# Binder variants at a hydrophobic patch of a Nitrospirota response regulator

The binder covered a largely hydrophobic surface on its target, a response regulator transcription factor from Nitrospirota. Two target helices and their adjoining loops presented alanine, valine, leucine and isoleucine side chains, bordered by polar and basic residues. The binder, a 69-residue miniprotein, lay across this surface with its second and third helices.

Target sequence: MPTALKKAVVEIKKEVVPNPVKARQITPREMEVLRLAALGFKNREIAEQLGVRPKTVETHRANIMNKLAFRNVAQLVRYAIAKGIIPIDAE

Starting binder sequence: MTPAEARRLVRRMIRQATWLRRLWRDLTRTLARLYRAMSGPGREAVMDIFYDAIDLVWDAIDAQEAREQ

The two are predicted to dock like this:
Amino acid sequence: MPTALKKAVVEIKKEVVPNPVKARQITPREMEVLRLAALGFKNREIAEQLGVRPKTVETHRANIMNKLAFRNVAQLVRYAIAKGIIPIDAE
Amino acid sequence: MTPAEARRLVRRMIRQATWLRRLWRDLTRTLARLYRAMSGPGREAVMDIFYDAIDLVWDAIDAQEAREQ
């Protein structure tokens, strides 16, 4: 039944574009939080820099940890180093 | 508490936080330099040794913040 495949494709386009692929990857806001956390800033300091509440930063950190399957801050730092986010010359 | 005592307490708290943050910055920067300088399979083994230190420093910062609340 080719119809079932067609229907699945249509439903994917309508409801799934945010669903399956990269829609839940690290957002730009989450990347900002990740970068600052890797630099050692506390949630309150991150919140001040980004103009949000500390609770919002906590939510962003939890989302990052879940999306990238981080279990601890060292894994977050490892990711930041691999992505070249940690500055090594400028200070 | 007197104002002088309060100022001494605040300066001590700032020094402790600054020391741990300096340690964090130096450790993560050193690790980034090592990552960039190394290649091959031995890199991850060396990095793993330092990641344990990262967790310890992070826990110390969290403990300090909890005491200050």

All structures and effects on binding were computed predictions, not measurements. Each round made one or more replacements in the best design so far.

## The central patch and its polar border

Round 1 combined W24N, A32M, E44Q and Y51D. Binder W24 had rested on target A38, L39, G40, V73 and V77, and binder A32 on target I81 and I86. Binder Y51 had leaned against target R78, which E44 only grazed. Against the target, this form was predicted to perform worse than the starting design and was dropped. No reliable pose emerged. Exchanging two aromatic rings for small polar groups probably cost buried surface, although no replacement was isolated.

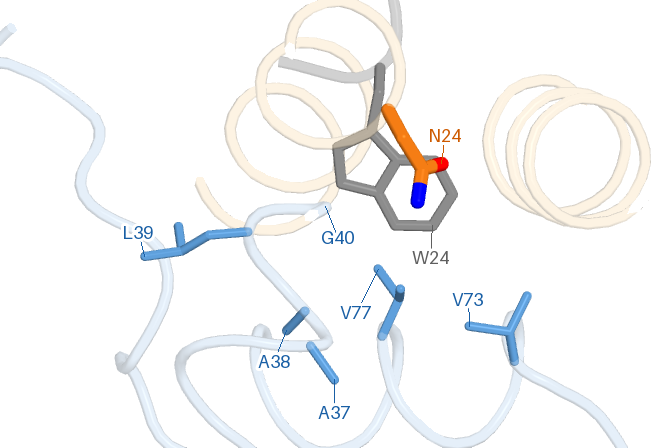
W24N is overlaid on the earlier pose, with the old side chain gray, the new one orange, and target A37, A38, L39, G40, V73 and V77 blue. Only one of the repeated predictions is pictured each time, with dashes for its possible hydrogen bonds; the discussion ignores those that don't recur across predictions.

Round 2 paired R21M with R25A. Binder R21 had formed a salt bridge with target E45, while R25 had no lasting contact. Once both were replaced, binding was expected to decrease, and the starting design was retained. The variant could not be placed with confidence, perhaps because the arginines had helped orient the binder at the edge of the patch.

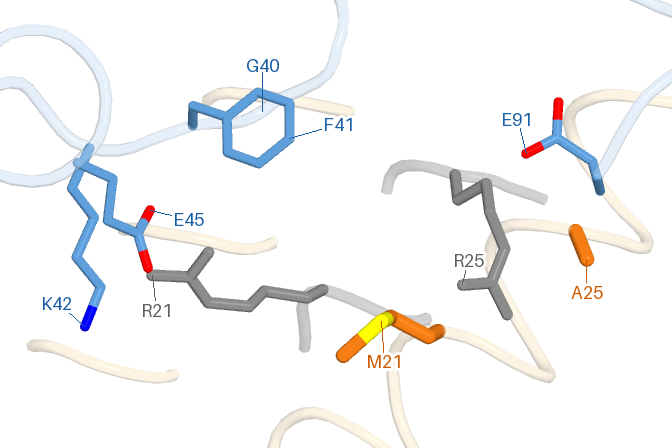
R21M and R25A are overlaid on the earlier pose, with target G40, F41, K42, E45 and E91.

Round 3 introduced R21V and W58E, replacing the arginine paired with target E45 and a tryptophan that covered target G40 and V73. The predicted outcome was a loss of affinity, so neither was kept. The pose was again uncertain. Removing the arginine, putting a charge beside nonpolar surface, or both could have been responsible.

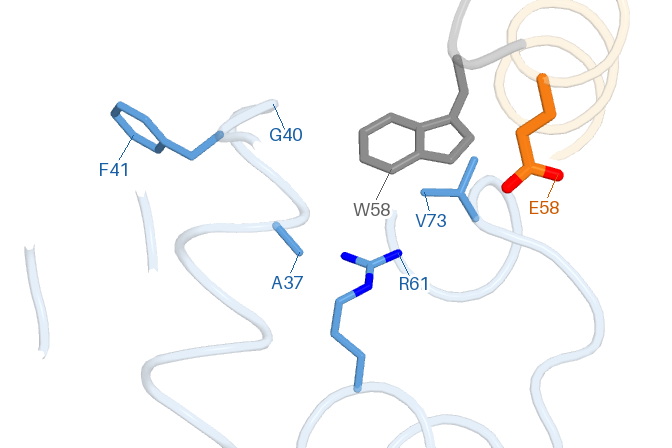
W58E is overlaid on the earlier pose, with target A37, G40, F41, R61 and V73.

Round 4 made R29L, D55Q, W58Q and E65D. Binder R29 had touched target I88 and E91, and binder D55 had met target N72 and hydrogen-bonded to the A74 backbone. Binder W58 had covered target G40 and V73, and binder E65 had lain against target K42. The binder carrying these replacements was predicted to outperform the starting design and became the best design so far.

L29 now rested on target L39, Q58 still met target V73, Q55 made only glancing contact, and D65 had no stable partner. Binder Y51 left target R78 for N72 and Q75, while binder M47 reached R78. The leucine pairing plausibly helped, but the gain belonged to the whole set.

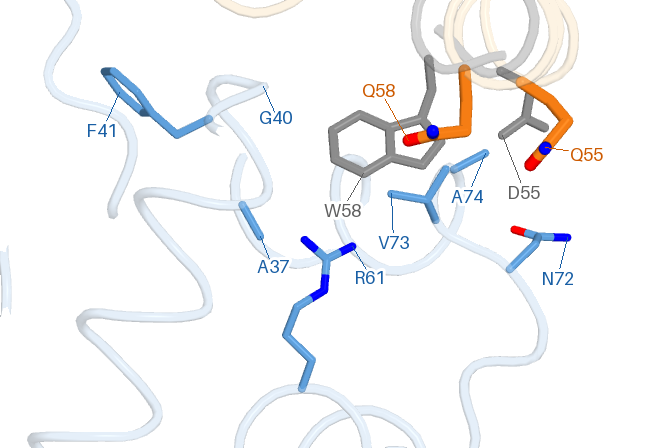
D55Q and W58Q are shown with target residues including G40, N72, V73 and A74.

Round 5 combined M47Q, D48A, Y51R and Q55R. Binder M47 had touched target R78 and I81, and binder D48 had formed a salt bridge with R78. Binder Y51 had contacted target N72, A74 and Q75, while Q55 brushed target N72 through A74. Put simply, the model had this binder sticking far less tightly, and it was discarded. No dependable pose was found. Removing an acid and adding two arginines near target R78 may have caused repulsion as well as lost packing.

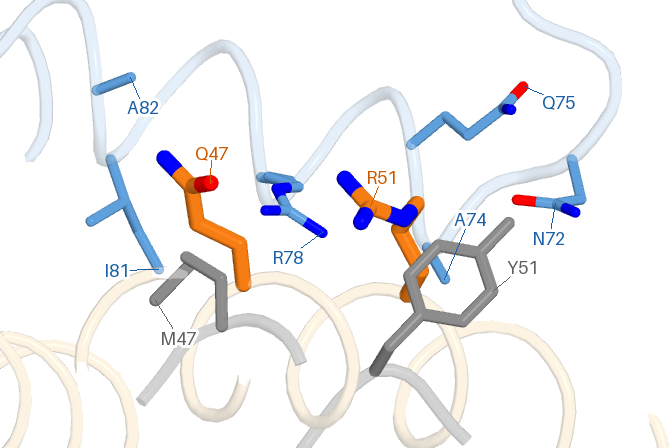
Y51R and M47Q are overlaid on the earlier pose, with target N72, A74, Q75, R78, I81 and A82.

## Helix 2 and the neighboring loop

Round 6 tested W24F alone. The binder's tryptophan had hydrogen-bonded to the backbone of target A38 and lain against L39, G40, V73 and V77. With W24F in place, the target was predicted to be engaged far better, and the replacement was carried forward.

F24 nestled against target A38, G40, V73 and V77 without that hydrogen bond. Binder T28 gained packing against target V77 and I86, and a close approach between the positive charges of binder R21 and target K42 disappeared. The smaller ring probably let the helix seat more snugly.

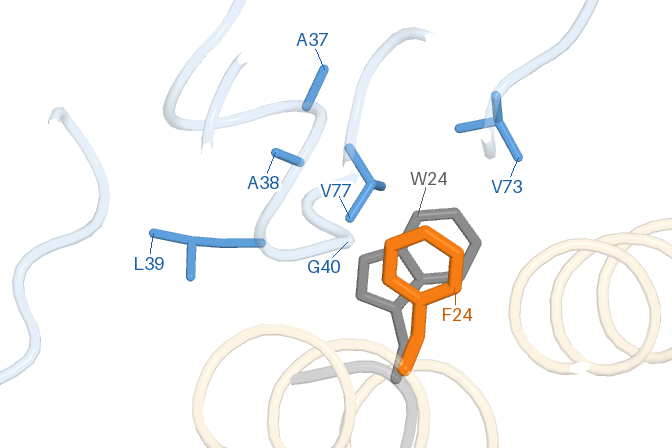
W24F is shown with target A37, A38, L39, G40, V73 and V77.

Round 7 introduced F24W, R25Y, L29R and Q55I. Binder F24 had occupied the central patch, and R25 had touched target L39 and F41 while hydrogen-bonding to the L39 backbone. Binder L29 had also met target L39, and Q55 had skimmed target N72 through A74. This form performed far worse in the prediction than the best design so far and was set aside.

The pose shifted, bringing binder L9 and M13 onto target F41. W24 regained its bond to target A38 as binder T28 lost its own, and I55 met target A74. Neither Y25 nor R29 held target L39. The bulkier ring and the weaker hold on L39 may together have unseated helix 2.

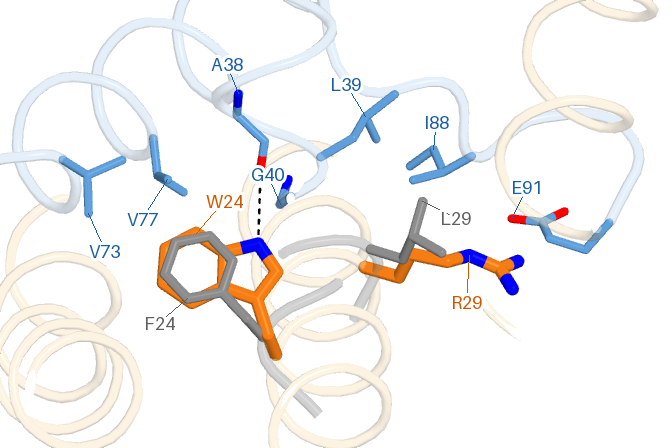
F24W and L29R are shown with target A38, L39, G40, V73, V77, I88 and E91.

Round 8 made W19D at a binder loop position with no persistent target contact. Binding was expected to stay level, and W19 was retained. The aspartate found no partner either, which probably explained why so large a chemical change mattered so little.

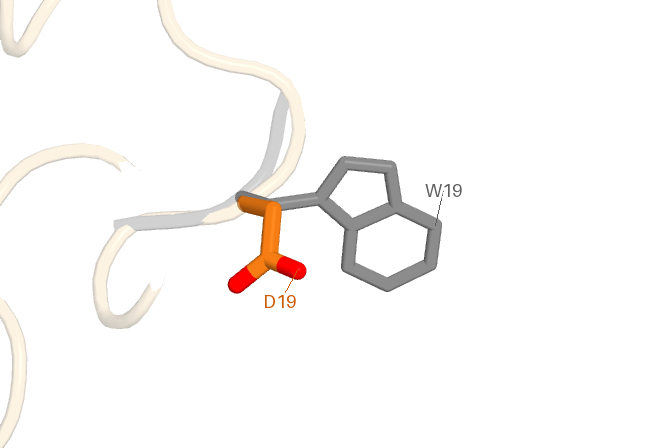
W19D is shown with no target residue near enough to be drawn.

## Around target V77, R78 and I81

Round 9 paired T28N with E44R. Binder T28 had hydrogen-bonded to the target A38 backbone and touched A38, V77 and I86, while binder E44 had formed a salt bridge with target R78. The predicted outcome was a large loss of affinity, and the pair was rejected. The binder had no well-defined pose. Asparagine lacks threonine's methyl group and may have fitted this nonpolar spot poorly, while R44 may have repelled target R78. These effects were not separated.

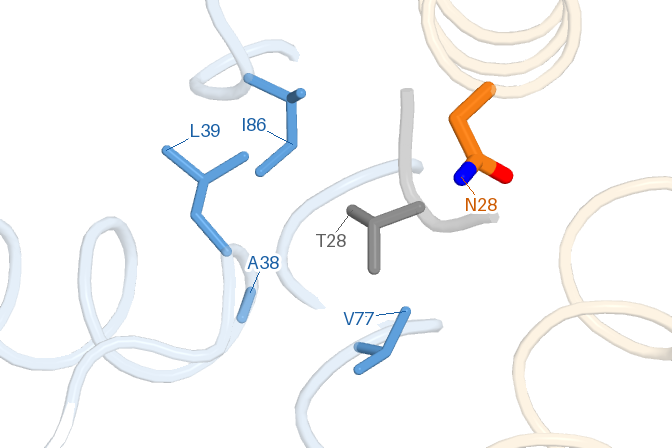
T28N is overlaid on the earlier pose, with target A38, L39, V77 and I86.

Round 10 tested D48P, replacing another binder acid paired with target R78. The binder carrying it was predicted to underperform the best design so far, so D48 stayed. P48 made no stable contact, binder E44 lost its salt bridge, and M47 left target R78 and I81, although binder Y51 and L31 picked up those residues. Proline lacks the backbone hydrogen bond donor that a helix uses, so distortion of helix 3 may have mattered alongside the missing charge.

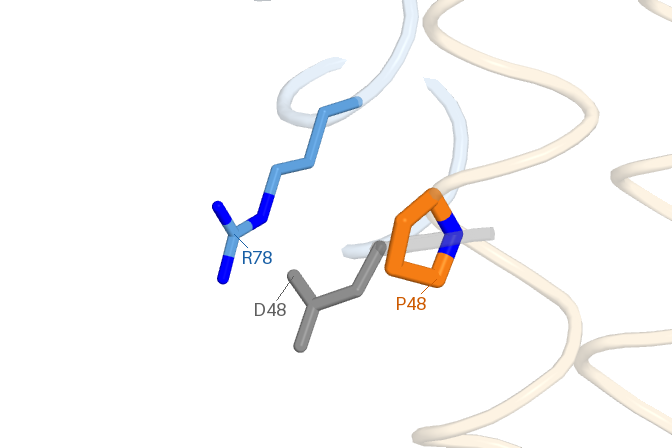
D48P is shown with target R78.

Round 11 combined L31A and D65E. Binder L31 had only grazed target I81, and D65 had no steady partner. In short, the pair made the modelled binder stick more tightly, and both were carried forward. A31 still only brushed I81, and E65 remained free. Binder Y51 took over from M47 against target R78 and gave up its hydrogen bond to target N72, while binder R36 lost a salt bridge to target D89. These contacts did not clearly explain the gain.

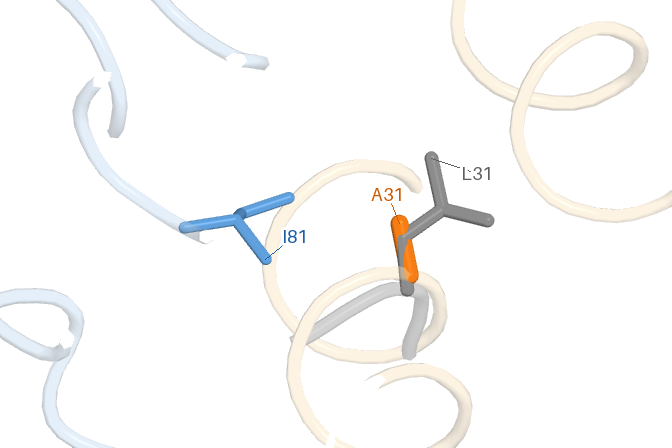
L31A is shown with target I81.

Round 12 made E44K, reversing the charge of a binder residue paired with target R78. With E44K in place, the target was predicted to be engaged about as well as before, and E44 was kept. The lysine made no lasting contact. This salt bridge apparently contributed little, which pointed indirectly to T28N as the more damaging replacement in round 9.

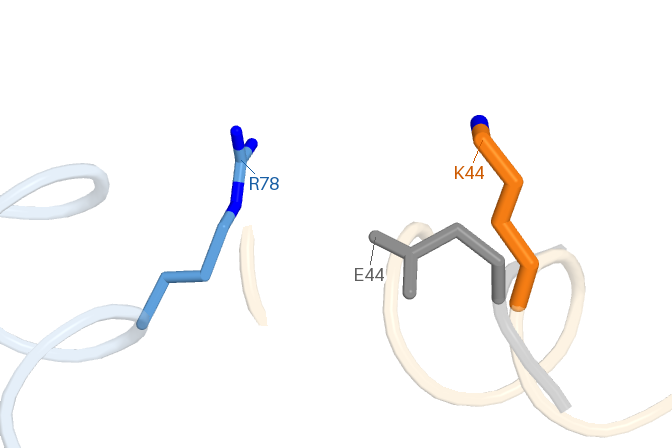
E44K is shown with target R78.

## From the target's I88 loop across the central patch

Round 13 tested R36A, shortening a binder side chain that had lain against target I88. This form performed on a par with the best design so far in the prediction and was not adopted. A36 scarcely reached I88, suggesting that the arginine's packing was dispensable.

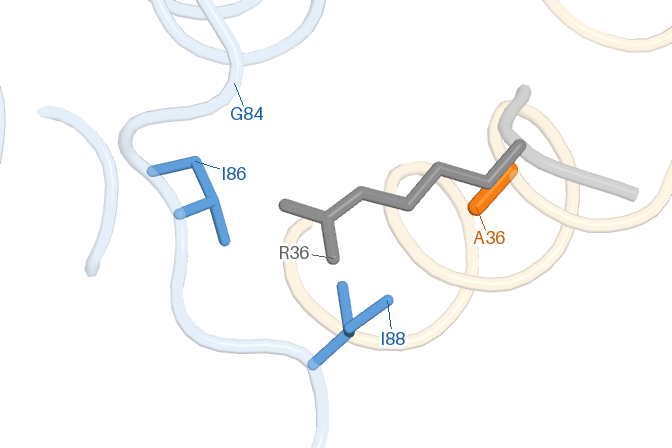
R36A is shown with target G84, I86 and I88.

Round 14 combined F24Y, A31G, Q55R and Q58V. Binder F24 had covered target A38, L39, G40, V73 and V77, and A31 had brushed target I81. Binder Q55 had hydrogen-bonded to the backbone of target V73 and A74, and Q58 had touched V73. With these replacements, binding was expected to decrease sharply, and none was kept.

Y24 bonded to the target A37 backbone but lost L39 and V73, and R55 lacked the glutamine's backbone bonds. G31 and V58 kept their predecessors' contacts. Binder T28 lost its bond to target A38, and binder R21 again approached the like charge of target K42. The added hydroxyl may have displaced helix 2, and glycine may have loosened it, but no single cause was established.

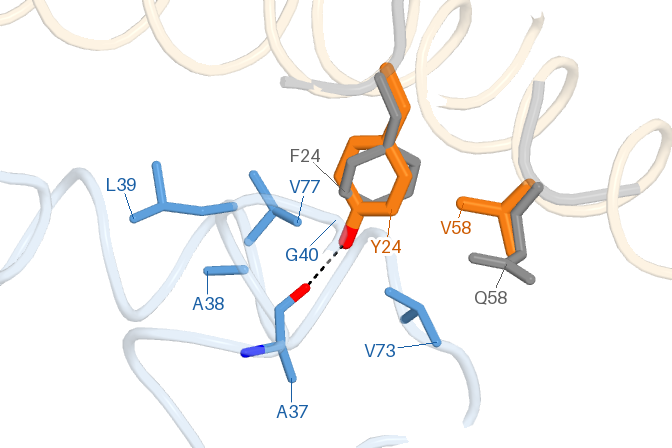
F24Y and Q58V are shown with target A37, A38, L39, G40, V73 and V77.

Round 15 made A31Y where the binder's alanine had hardly reached target I81. The predicted outcome was a gain of affinity, and the replacement was adopted. Y31 packed against I81, binder R33 gained a hydrogen bond to the target I88 backbone, and binder Y51 added target A74 and Q75. Binder E44 lost its salt bridge and M47 left I81. Since leucine had also made little contact here, the ring's reach and flat shape probably mattered more than hydrophobicity alone.

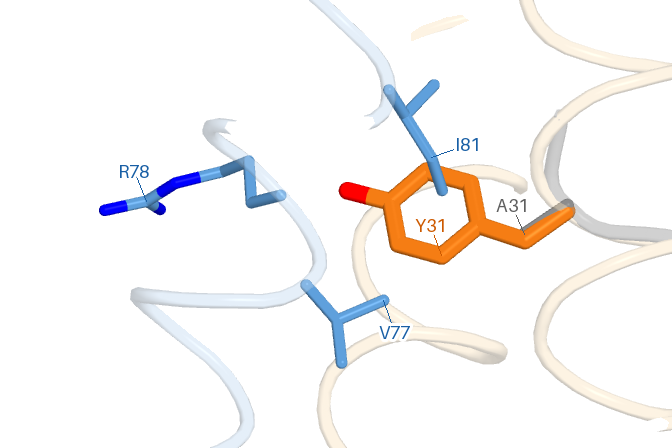
A31Y is shown with target V77, R78 and I81.

Round 16 tested R36M at the binder arginine resting on target I88. The binder carrying it was predicted to match the best design so far, which remained unchanged. Methionine preserved the I88 contact, presumably by standing in for the nonpolar stem of arginine.

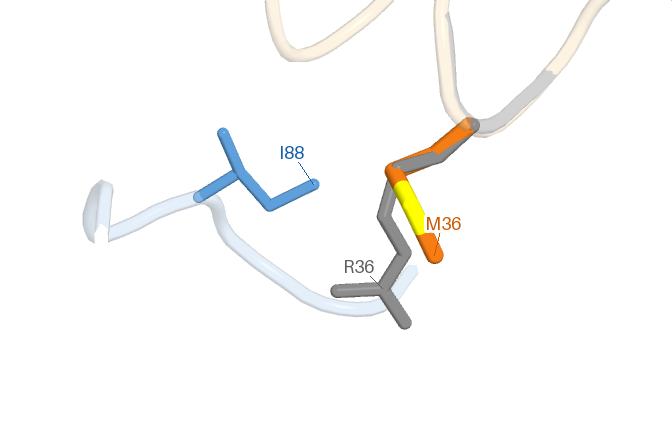
R36M is shown with target I88, with the earlier binder overlaid on the new pose.

Round 17 introduced R36Y, again replacing the arginine beside target I88. In the model, this binder stuck about as tightly as before, and R36 was retained. Y36 touched target I81 and I88 and hydrogen-bonded to the backbone of I81, A82 and G84, while binder Q55 lost its packing against target A74. The new bonds may have done little more than replace bonds to water.

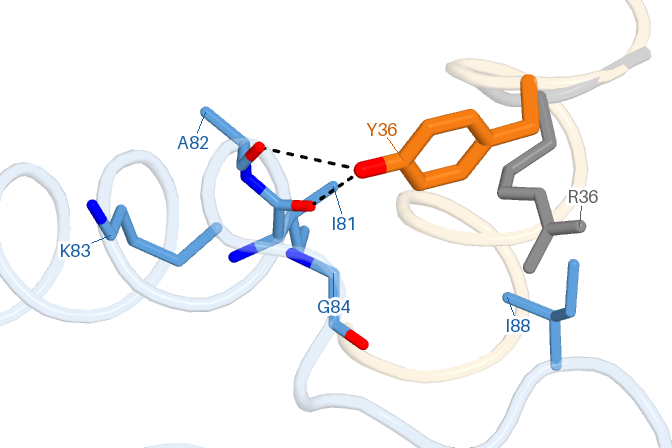
R36Y is shown with target I81, A82, K83, G84 and I88.

## The interface as a whole

The best design overall came from round 15. It differed from the start by W24F, R29L, L31Y, D55Q and W58Q, was predicted to bind far better, and had a confidently modelled interface.

Final binder sequence: MTPAEARRLVRRMIRQATWLRRLFRDLTLTYARLYRAMSGPGREAVMDIFYDAIQLVQDAIDAQEAREQ

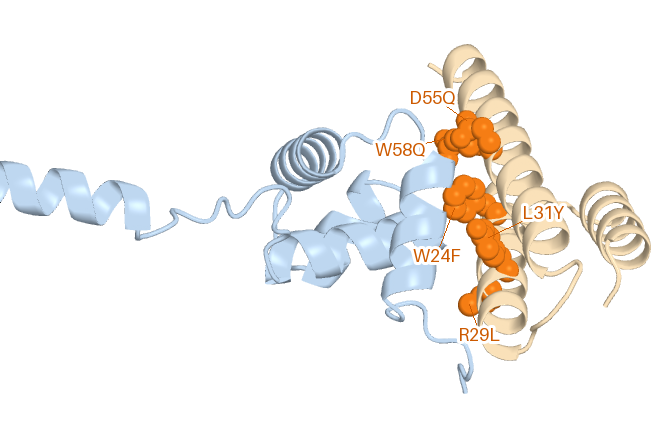
The final complex is shown with the target pale blue, the binder pale orange, and side chains that differ from the start as orange spheres.

The predictions favored a binder whose helix 2 fitted closely against the target's hydrophobic surface. The clearest preferences were phenylalanine at binder position 24, over target A38 through G40, V73 and V77, and tyrosine at position 31, against target I81. Less direct evidence supported threonine at 28, leucine at 29, and arginines at 21 and 25, which bonded to the target backbone at G40 and L39. Binder A32, R33 and Y35 extended the interface over target I81, A82, I86 and I88. On helix 3, the favored arrangement had aromatic Y51 and nonpolar I54 around target A74, with glutamines at 55 and 58 beside target N72 through A74.

Binder positions 19 and 36 tolerated the replacements tried, and position 44 tolerated lysine. The predictions disfavored proline at 48, tryptophan in place of F24, and combinations that put a polar group at 24, asparagine at 28, or arginines at 51 and 55. Overall, they rewarded well-fitted nonpolar packing more consistently than additional hydrogen bonds or salt bridges.